Client: Here are a target and an 85-residue minibinder.

The target, arabinose 5-phosphate isomerase KdsD from Burkholderiales: MGRRLLTHVRDVMRRGVDVPQVAQDVSSVALMREMSAKGLGCSAVVNASGELVGIFTDGDLRRCVEAGVDLRSRTAQDVMHARPLTIKPDLLAVAAARMMEEHGITAVLVADDNQRLQGVVHIRDLMRAKVI

The starting design: MSDEEYRKLAEKETDEKLKEVKKHPELSTNEIKDLFYGLLFNAVREAGGNVNVADIFAKVFEERGVITKEERKKIEKAFKIIFGD

The predicted pose of the binder on its target:
Amino acid sequence: MGRRLLTHVRDVMRRGVDVPQVAQDVSSVALMREMSAKGLGCSAVVNASGELVGIFTDGDLRRCVEAGVDLRSRTAQDVMHARPLTIKPDLLAVAAARMMEEHGITAVLVADDNQRLQGVVHIRDLMRAKVI
Amino acid sequence: MSDEEYRKLAEKETDEKLKEVKKHPELSTNEIKDLFYGLLFNAVREAGGNVNVADIFAKVFEERGVITKEERKKIEKAFKIIFGD
């Protein structure tokens, strides 16, 4: 009974086209459009091999705008934060909630042991699934 | 939605966010601005990428003291680049 009541990250995460992501060599404009289109306040950045290499957030956008970064000349790799915080799909969804609280974030990227982006969990997804 | 309707929406959402952040004096100026950038992005997304909506919201942010006039001009320039054709 208890195991059938347990929710895992993979059971609540957004997948496929619902995951905000771009290749590291796309323009910063393309990255910011992707972030806006998915509405999660962030976007993953992946390399040519499909490995997760970075993240870009609303705060990063504010910093770029205030610094007057030349958005037309920069790539996603140029503006991203490397080594993003991730969670594995097999963990319990409550672990994602705890990670969000501990780090003060509202979304966490999901990656497997090979650094392959699998999805994203937003705090609203956890609320909808009644994990929190 | 007309520009007038977007203006009223921007005023409503900005005033509501300001009331919410006033309950949290521990938030820094930059943390507050990050929240307003999120509000701005959401508004443009809900408007189908309409950059004029960004200009409307940013003007209200300035009027309410969230950002300076110089910051509003930077936002308008950046969002025209991001969403303009």

How does it sit?

Consultant: All structures and binding outcomes here are computed predictions, not measurements. Binder helices 2 and 4 lie against a mostly helical patch. Helix 2 meets target R62, V65, L61 and the stretch around S36, while helix 4 reaches target E66, V65, L71, R72 and M32.

Client: I'm planning to introduce R45K. What happens to binding?

Consultant: R45 rests against target S36, A37 and G39. Predicted binding increases, making this the current lead. Lysine hydrogen-bonds to the backbone of target A37, perhaps because its compact charged tip fits there better.

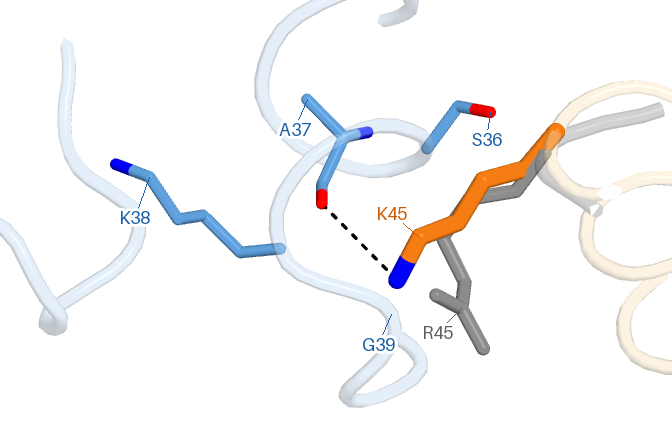
R45K beside target S36, A37 and G39, with the old side chain gray, the new one orange and target residues blue. Here and below, any dashes link polar atoms that lie close in one sampled model; the discussion ignores those that don't recur across predictions.

Client: Is the binder worse than the current lead after I82S?

Consultant: I82 contacts target M32 and L71, and its backbone hydrogen-bonds to target R33. Yes, it is predicted to bind far worse, with no reliable placement. Small, polar serine probably cannot fill this greasy spot.

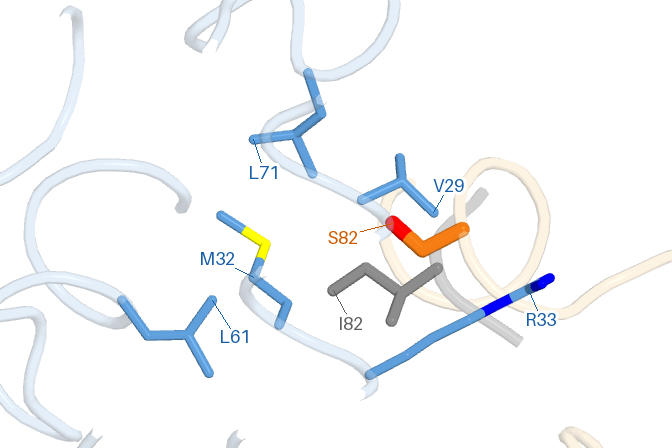
I82S laid onto the earlier pose, near target M32, R33 and L71.

Client: Which way does binding move with Y37K+I81A?

Consultant: Y37 covers target L61, R62 and V65, and I81 leans on target R72. Sharply downward, in the prediction, and the pose is uncertain. Both mutations remove packing surface, so neither can be singled out.

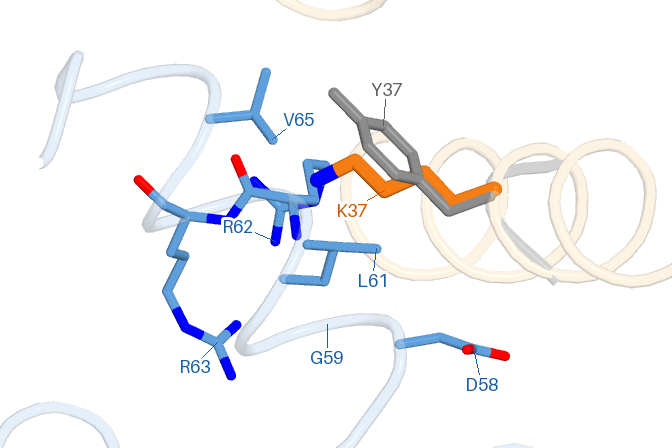
Y37K laid onto the earlier pose, near target L61, R62 and V65.

Client: Does K74N improve the fit?

Consultant: K74 lies along target E66 and hydrogen-bonds to its backbone. No, modelled binding worsens greatly. Asparagine only grazes target V65, and several helix 2 contacts disappear. It is probably too short to reach E66.

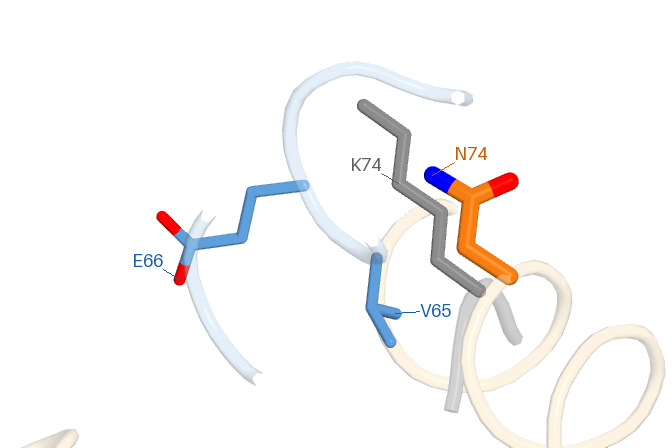
K74N near target V65 and E66.

Client: Is binding enhanced by Y37F+K45I?

Consultant: Y37 spans target L61, R62 and V65, while K45 bonds to target A37. No, predicted binding is much diminished. The pose shifts, F37 loses target V65, I45 touches only target S36, and binder K74 leaves E66. Either lost polar group could be responsible.

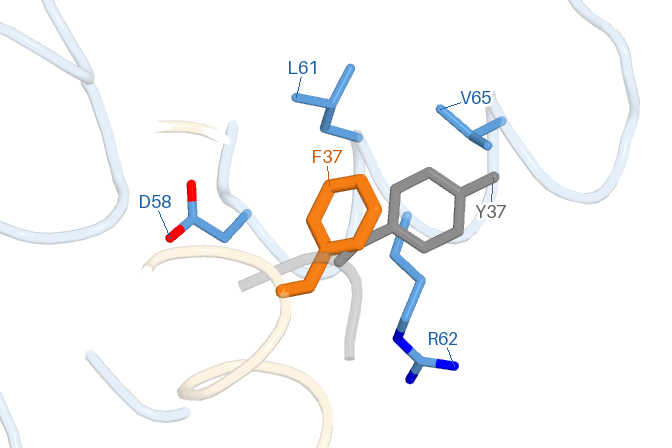
Y37F near target L61, R62 and V65.

Client: Suppose I introduce A78I. What happens?

Consultant: A78 sits against target V65. Computed binding drops steeply. Isoleucine also reaches target L71, but binder K74 stops resting against E66, suggesting that the bulk displaces neighbouring contacts.

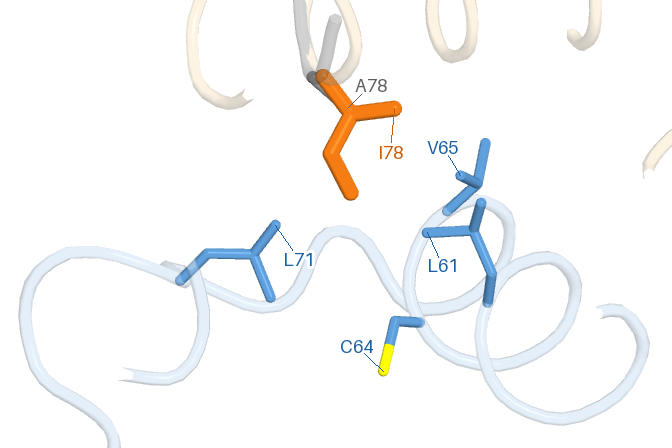
A78I near target V65 and L71.

Client: Does I81V+I82F make a worse binder?

Consultant: I81 touches target R72, and I82 touches target M32 and L71. Yes, a far worse one is predicted, without a dependable pose. Both replacements are hydrophobic, so shape may matter, though their effects cannot be separated.

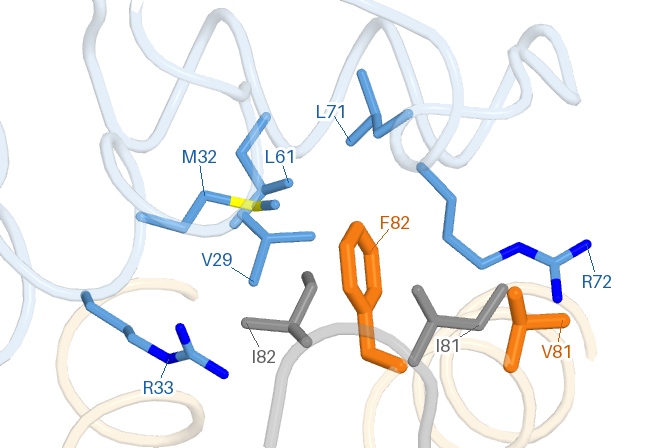
I81V+I82F near target M32, L71 and R72.

Client: And the direction for F41L+A78S?

Consultant: F41 contacts target M35, S36 and L61, and A78 meets target V65. Upward: predicted binding improves, and this becomes the current lead, on top of R45K. L41 touches target D58 and L61, S78 keeps V65, and binder K45 trades its hydrogen bond for contact with target G39. Leucine may settle in more easily than the ring, but the credit belongs to the pair.

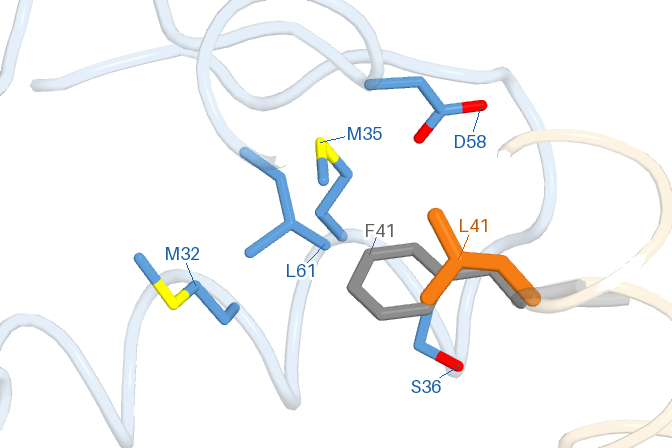
F41L near target M35, S36, D58 and L61.

Client: Does D34E improve complementarity?

Consultant: D34 forms a salt bridge with target R62. No, predicted binding is far worse, and no trustworthy pose emerges. The charge is unchanged, so the extra length probably misplaces the carboxylate.

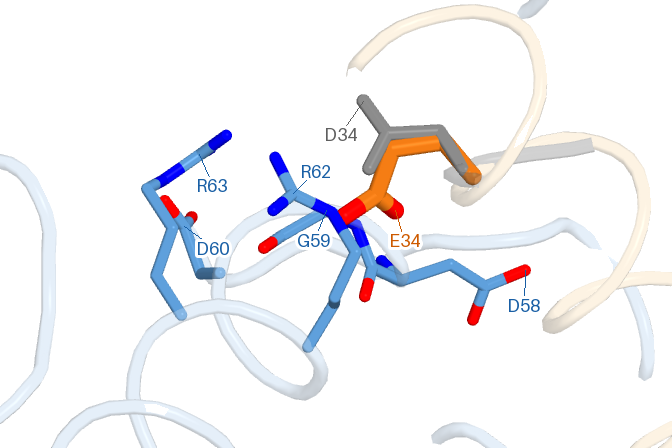
D34E laid onto the earlier pose, near target G59 and R62.

Client: Does L41R enhance binding?

Consultant: L41 lies against target D58 and L61. No, modelled binding is diminished. Arginine gains a salt bridge with target D58, a hydrogen bond to S36 and contact with M32 and M35. However, binder N30 loses its bond to target R62 and binder K45 leaves A37 and G39, which may outweigh the gains.

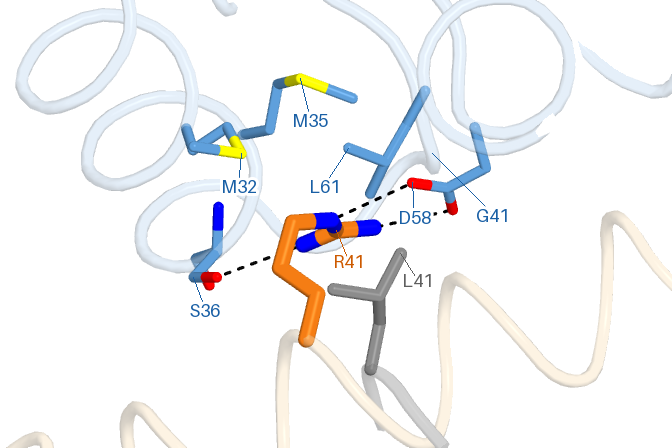
L41R among target M32, M35, S36 and D58.

Client: What happens if I introduce Y37R+K45Y?

Consultant: Y37 now rests on target R62 and V65, and K45 on target A37 and G39. Expected binding falls heavily, leaving the placement unresolved. Arginine beside target R62 could be repelled, but this design cannot apportion the loss.

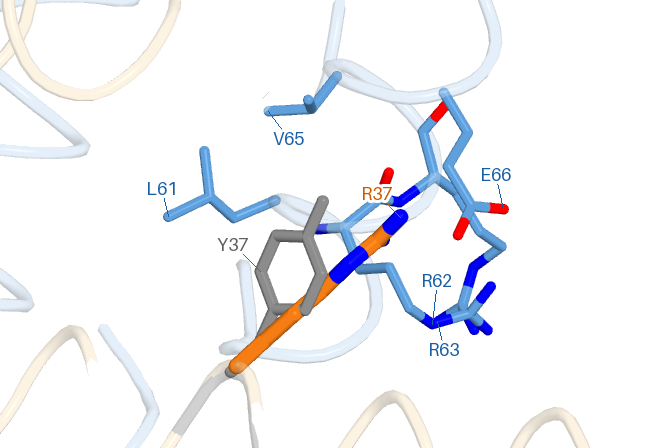
Y37R laid onto the earlier pose, near target R62 and V65.

Client: Is S78I worse than the current lead?

Consultant: S78 touches target V65. Yes, it is predicted to bind worse. Isoleucine again adds target L71, while binder L41 loses D58 and K45 loses G39. Setbacks in two backgrounds suggest that this position suits a small residue.

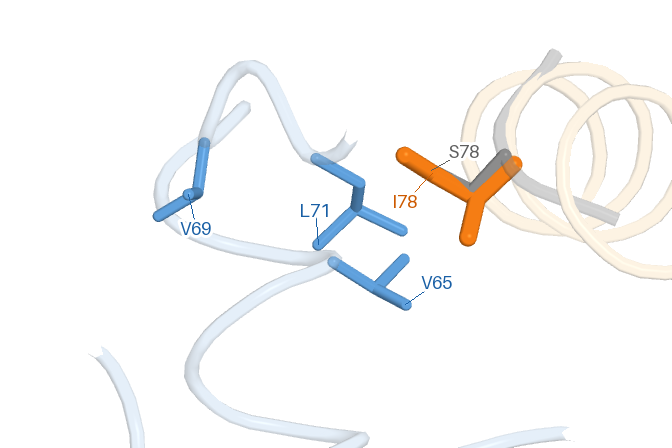
S78I near target V65 and L71.

Client: Which direction does K45Y+I82T take binding?

Consultant: K45 meets target A37 and G39, while I82 holds target M32, L71 and R33. Strongly downward, as modelled. The binder shifts: Y45 bonds to the backbone of target V29 and contacts M32, R33 and S36, while T82 makes a backbone bond to target R72. Tyrosine may be taking over the patch that isoleucine vacates.

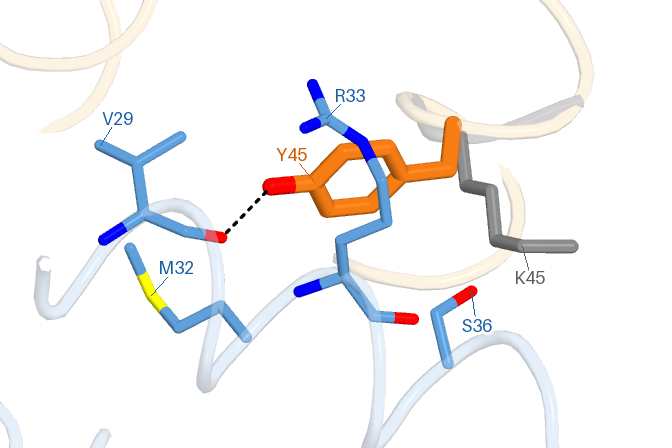
K45Y with the old binder laid onto the new pose, near target V29, M32, R33 and S36.

Client: Does I82E give a better fit?

Consultant: I82 nestles against target M32 and L71, bonding to R33 through its backbone. No, predicted binding worsens severely, with no credible pose. Burying a charge among those hydrophobic side chains is probably costly.

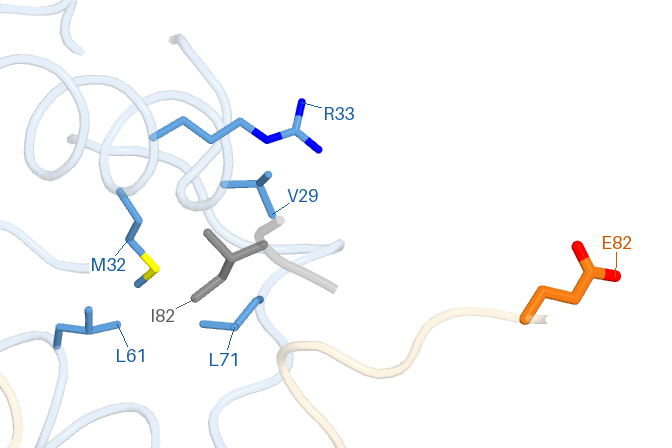
I82E laid onto the earlier pose, near target M32, R33 and L71.

Client: Is binding enhanced by K33L+I75V?

Consultant: Binder K33 only brushes target R62 and E66, and I75 skims target V65. No, computed binding is greatly reduced. L33 rests on R62, V75 stays marginal, and binder D34 gains a salt bridge with target R63, while L41 loses D58. These contacts don't explain so large a drop.

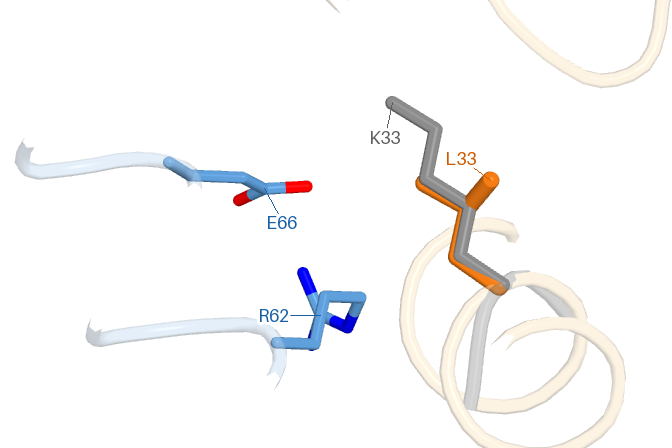
K33L near target R62 and E66.

Client: What happens with Y37R alone?

Consultant: Y37 lies across target R62 and V65. Predicted binding decreases sharply, and the pose is again unreliable. This mutation is therefore damaging without K45Y, probably by replacing a broad ring with a positive charge beside R62.

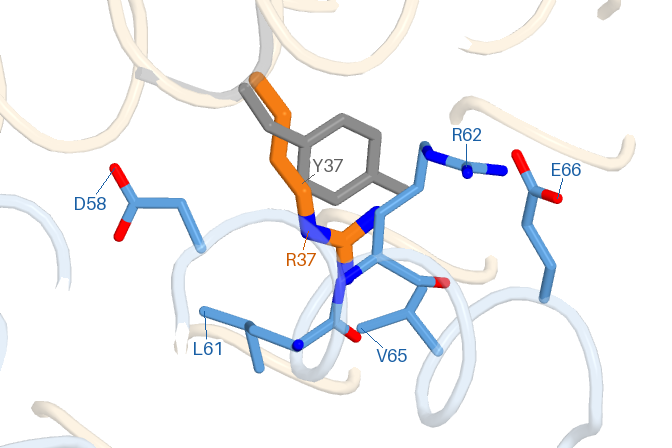
Y37R laid onto the earlier pose, near target L61, R62 and V65.

Client: Is the binder worse after I75V alone?

Consultant: I75 makes only glancing contact with target V65. Yes, it is predicted to bind worse, though less severely than with K33L added. Valine's contact is equally faint, and binder K33 and D34 gain contact with target R62, so the interface offers no clear cause.

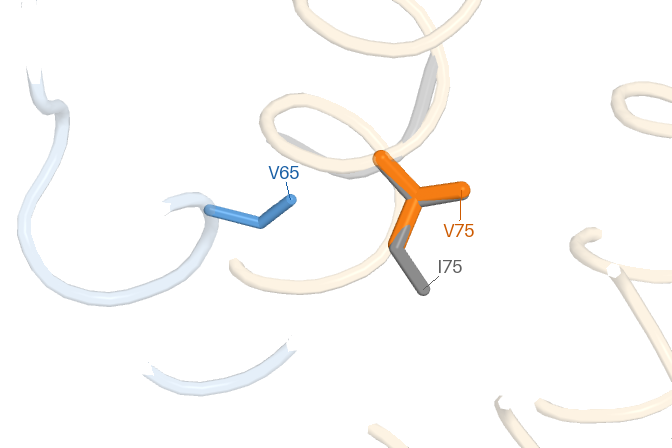
I75V near target V65.

Client: Which way does binding go with D55Y?

Consultant: D55, on binder helix 3, has no lasting contact with the target. Upward: modelled binding improves, giving a new current lead. Tyrosine makes no steady contact either, but binder K33 gains target R62, D34 gains G59, and L41 exchanges D58 for a backbone bond to S36. Any effect is presumably indirect.

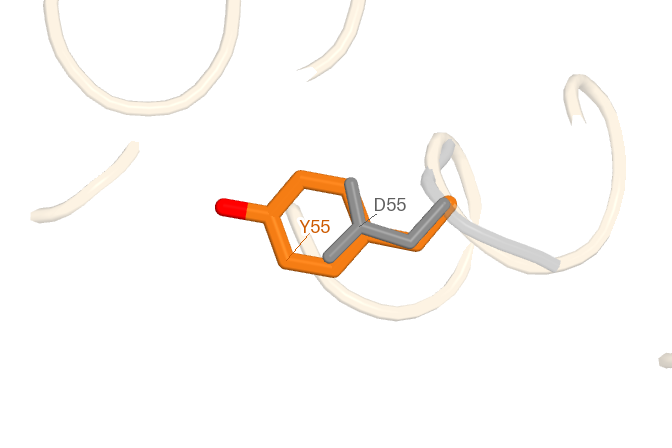
D55Y, with no target residue close enough to be drawn.

Client: Does N30K+K45Y improve complementarity?

Consultant: N30 hydrogen-bonds to target R62, and K45 contacts target S36 and A37. No, predicted binding is far worse. Y45 touches target S36 and bonds to D58, but K30 hardly reaches R62, and binder K33, D34 and Y37 each lose a contact. Charge repulsion at R62 is plausible, though neither mutation is isolated.

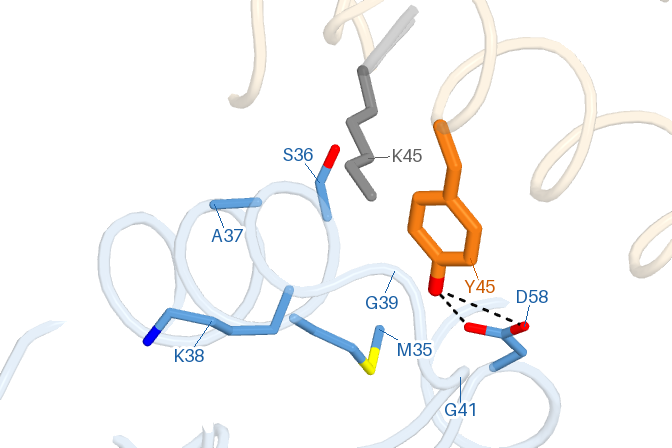
K45Y near target S36, A37 and D58.

Client: Which design is best overall?

Consultant: The one carrying F41L+R45K+D55Y+A78S. It is predicted to bind far better than the start, with a confidently modelled interface.

Its sequence: MSDEEYRKLAEKETDEKLKEVKKHPELSTNEIKDLFYGLLLNAVKEAGGNVNVAYIFAKVFEERGVITKEERKKIEKSFKIIFGD

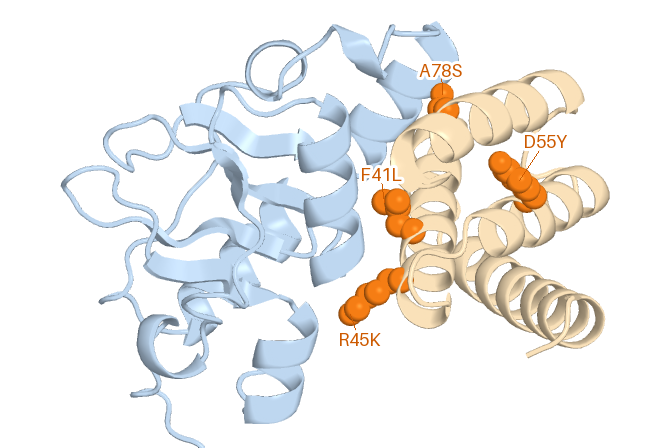
The final complex, with the target pale blue, the binder pale orange and side chains that differ from the start as orange spheres.

Client: So what does this target want from a binder?

Consultant: The predictions favor surrounding target R62 with a hydrogen-bonding N30, a short acidic D34 and a Y37 ring that also covers target L61 and V65. On helix 4, they favor a long K74 reaching target E66, a small residue at 78 against V65, and isoleucine at 82 against M32 and L71. Near target S36 and A37, lysine is preferred to arginine at binder position 45. Leucine at 41 does well, though its gain comes paired with S78. Binder I75 and Y55 appear to help with little or no direct contact.

They disfavor positive charge at binder positions 37 and 41, a longer acid at 34, a shorter residue at 74, bulk at 78 and polar replacements at 82. Tyrosine at 45 appears only in much weaker predicted binders, but never as the sole mutation. New contacts, even salt bridges, often accompany poorer predicted binding when established ones give way.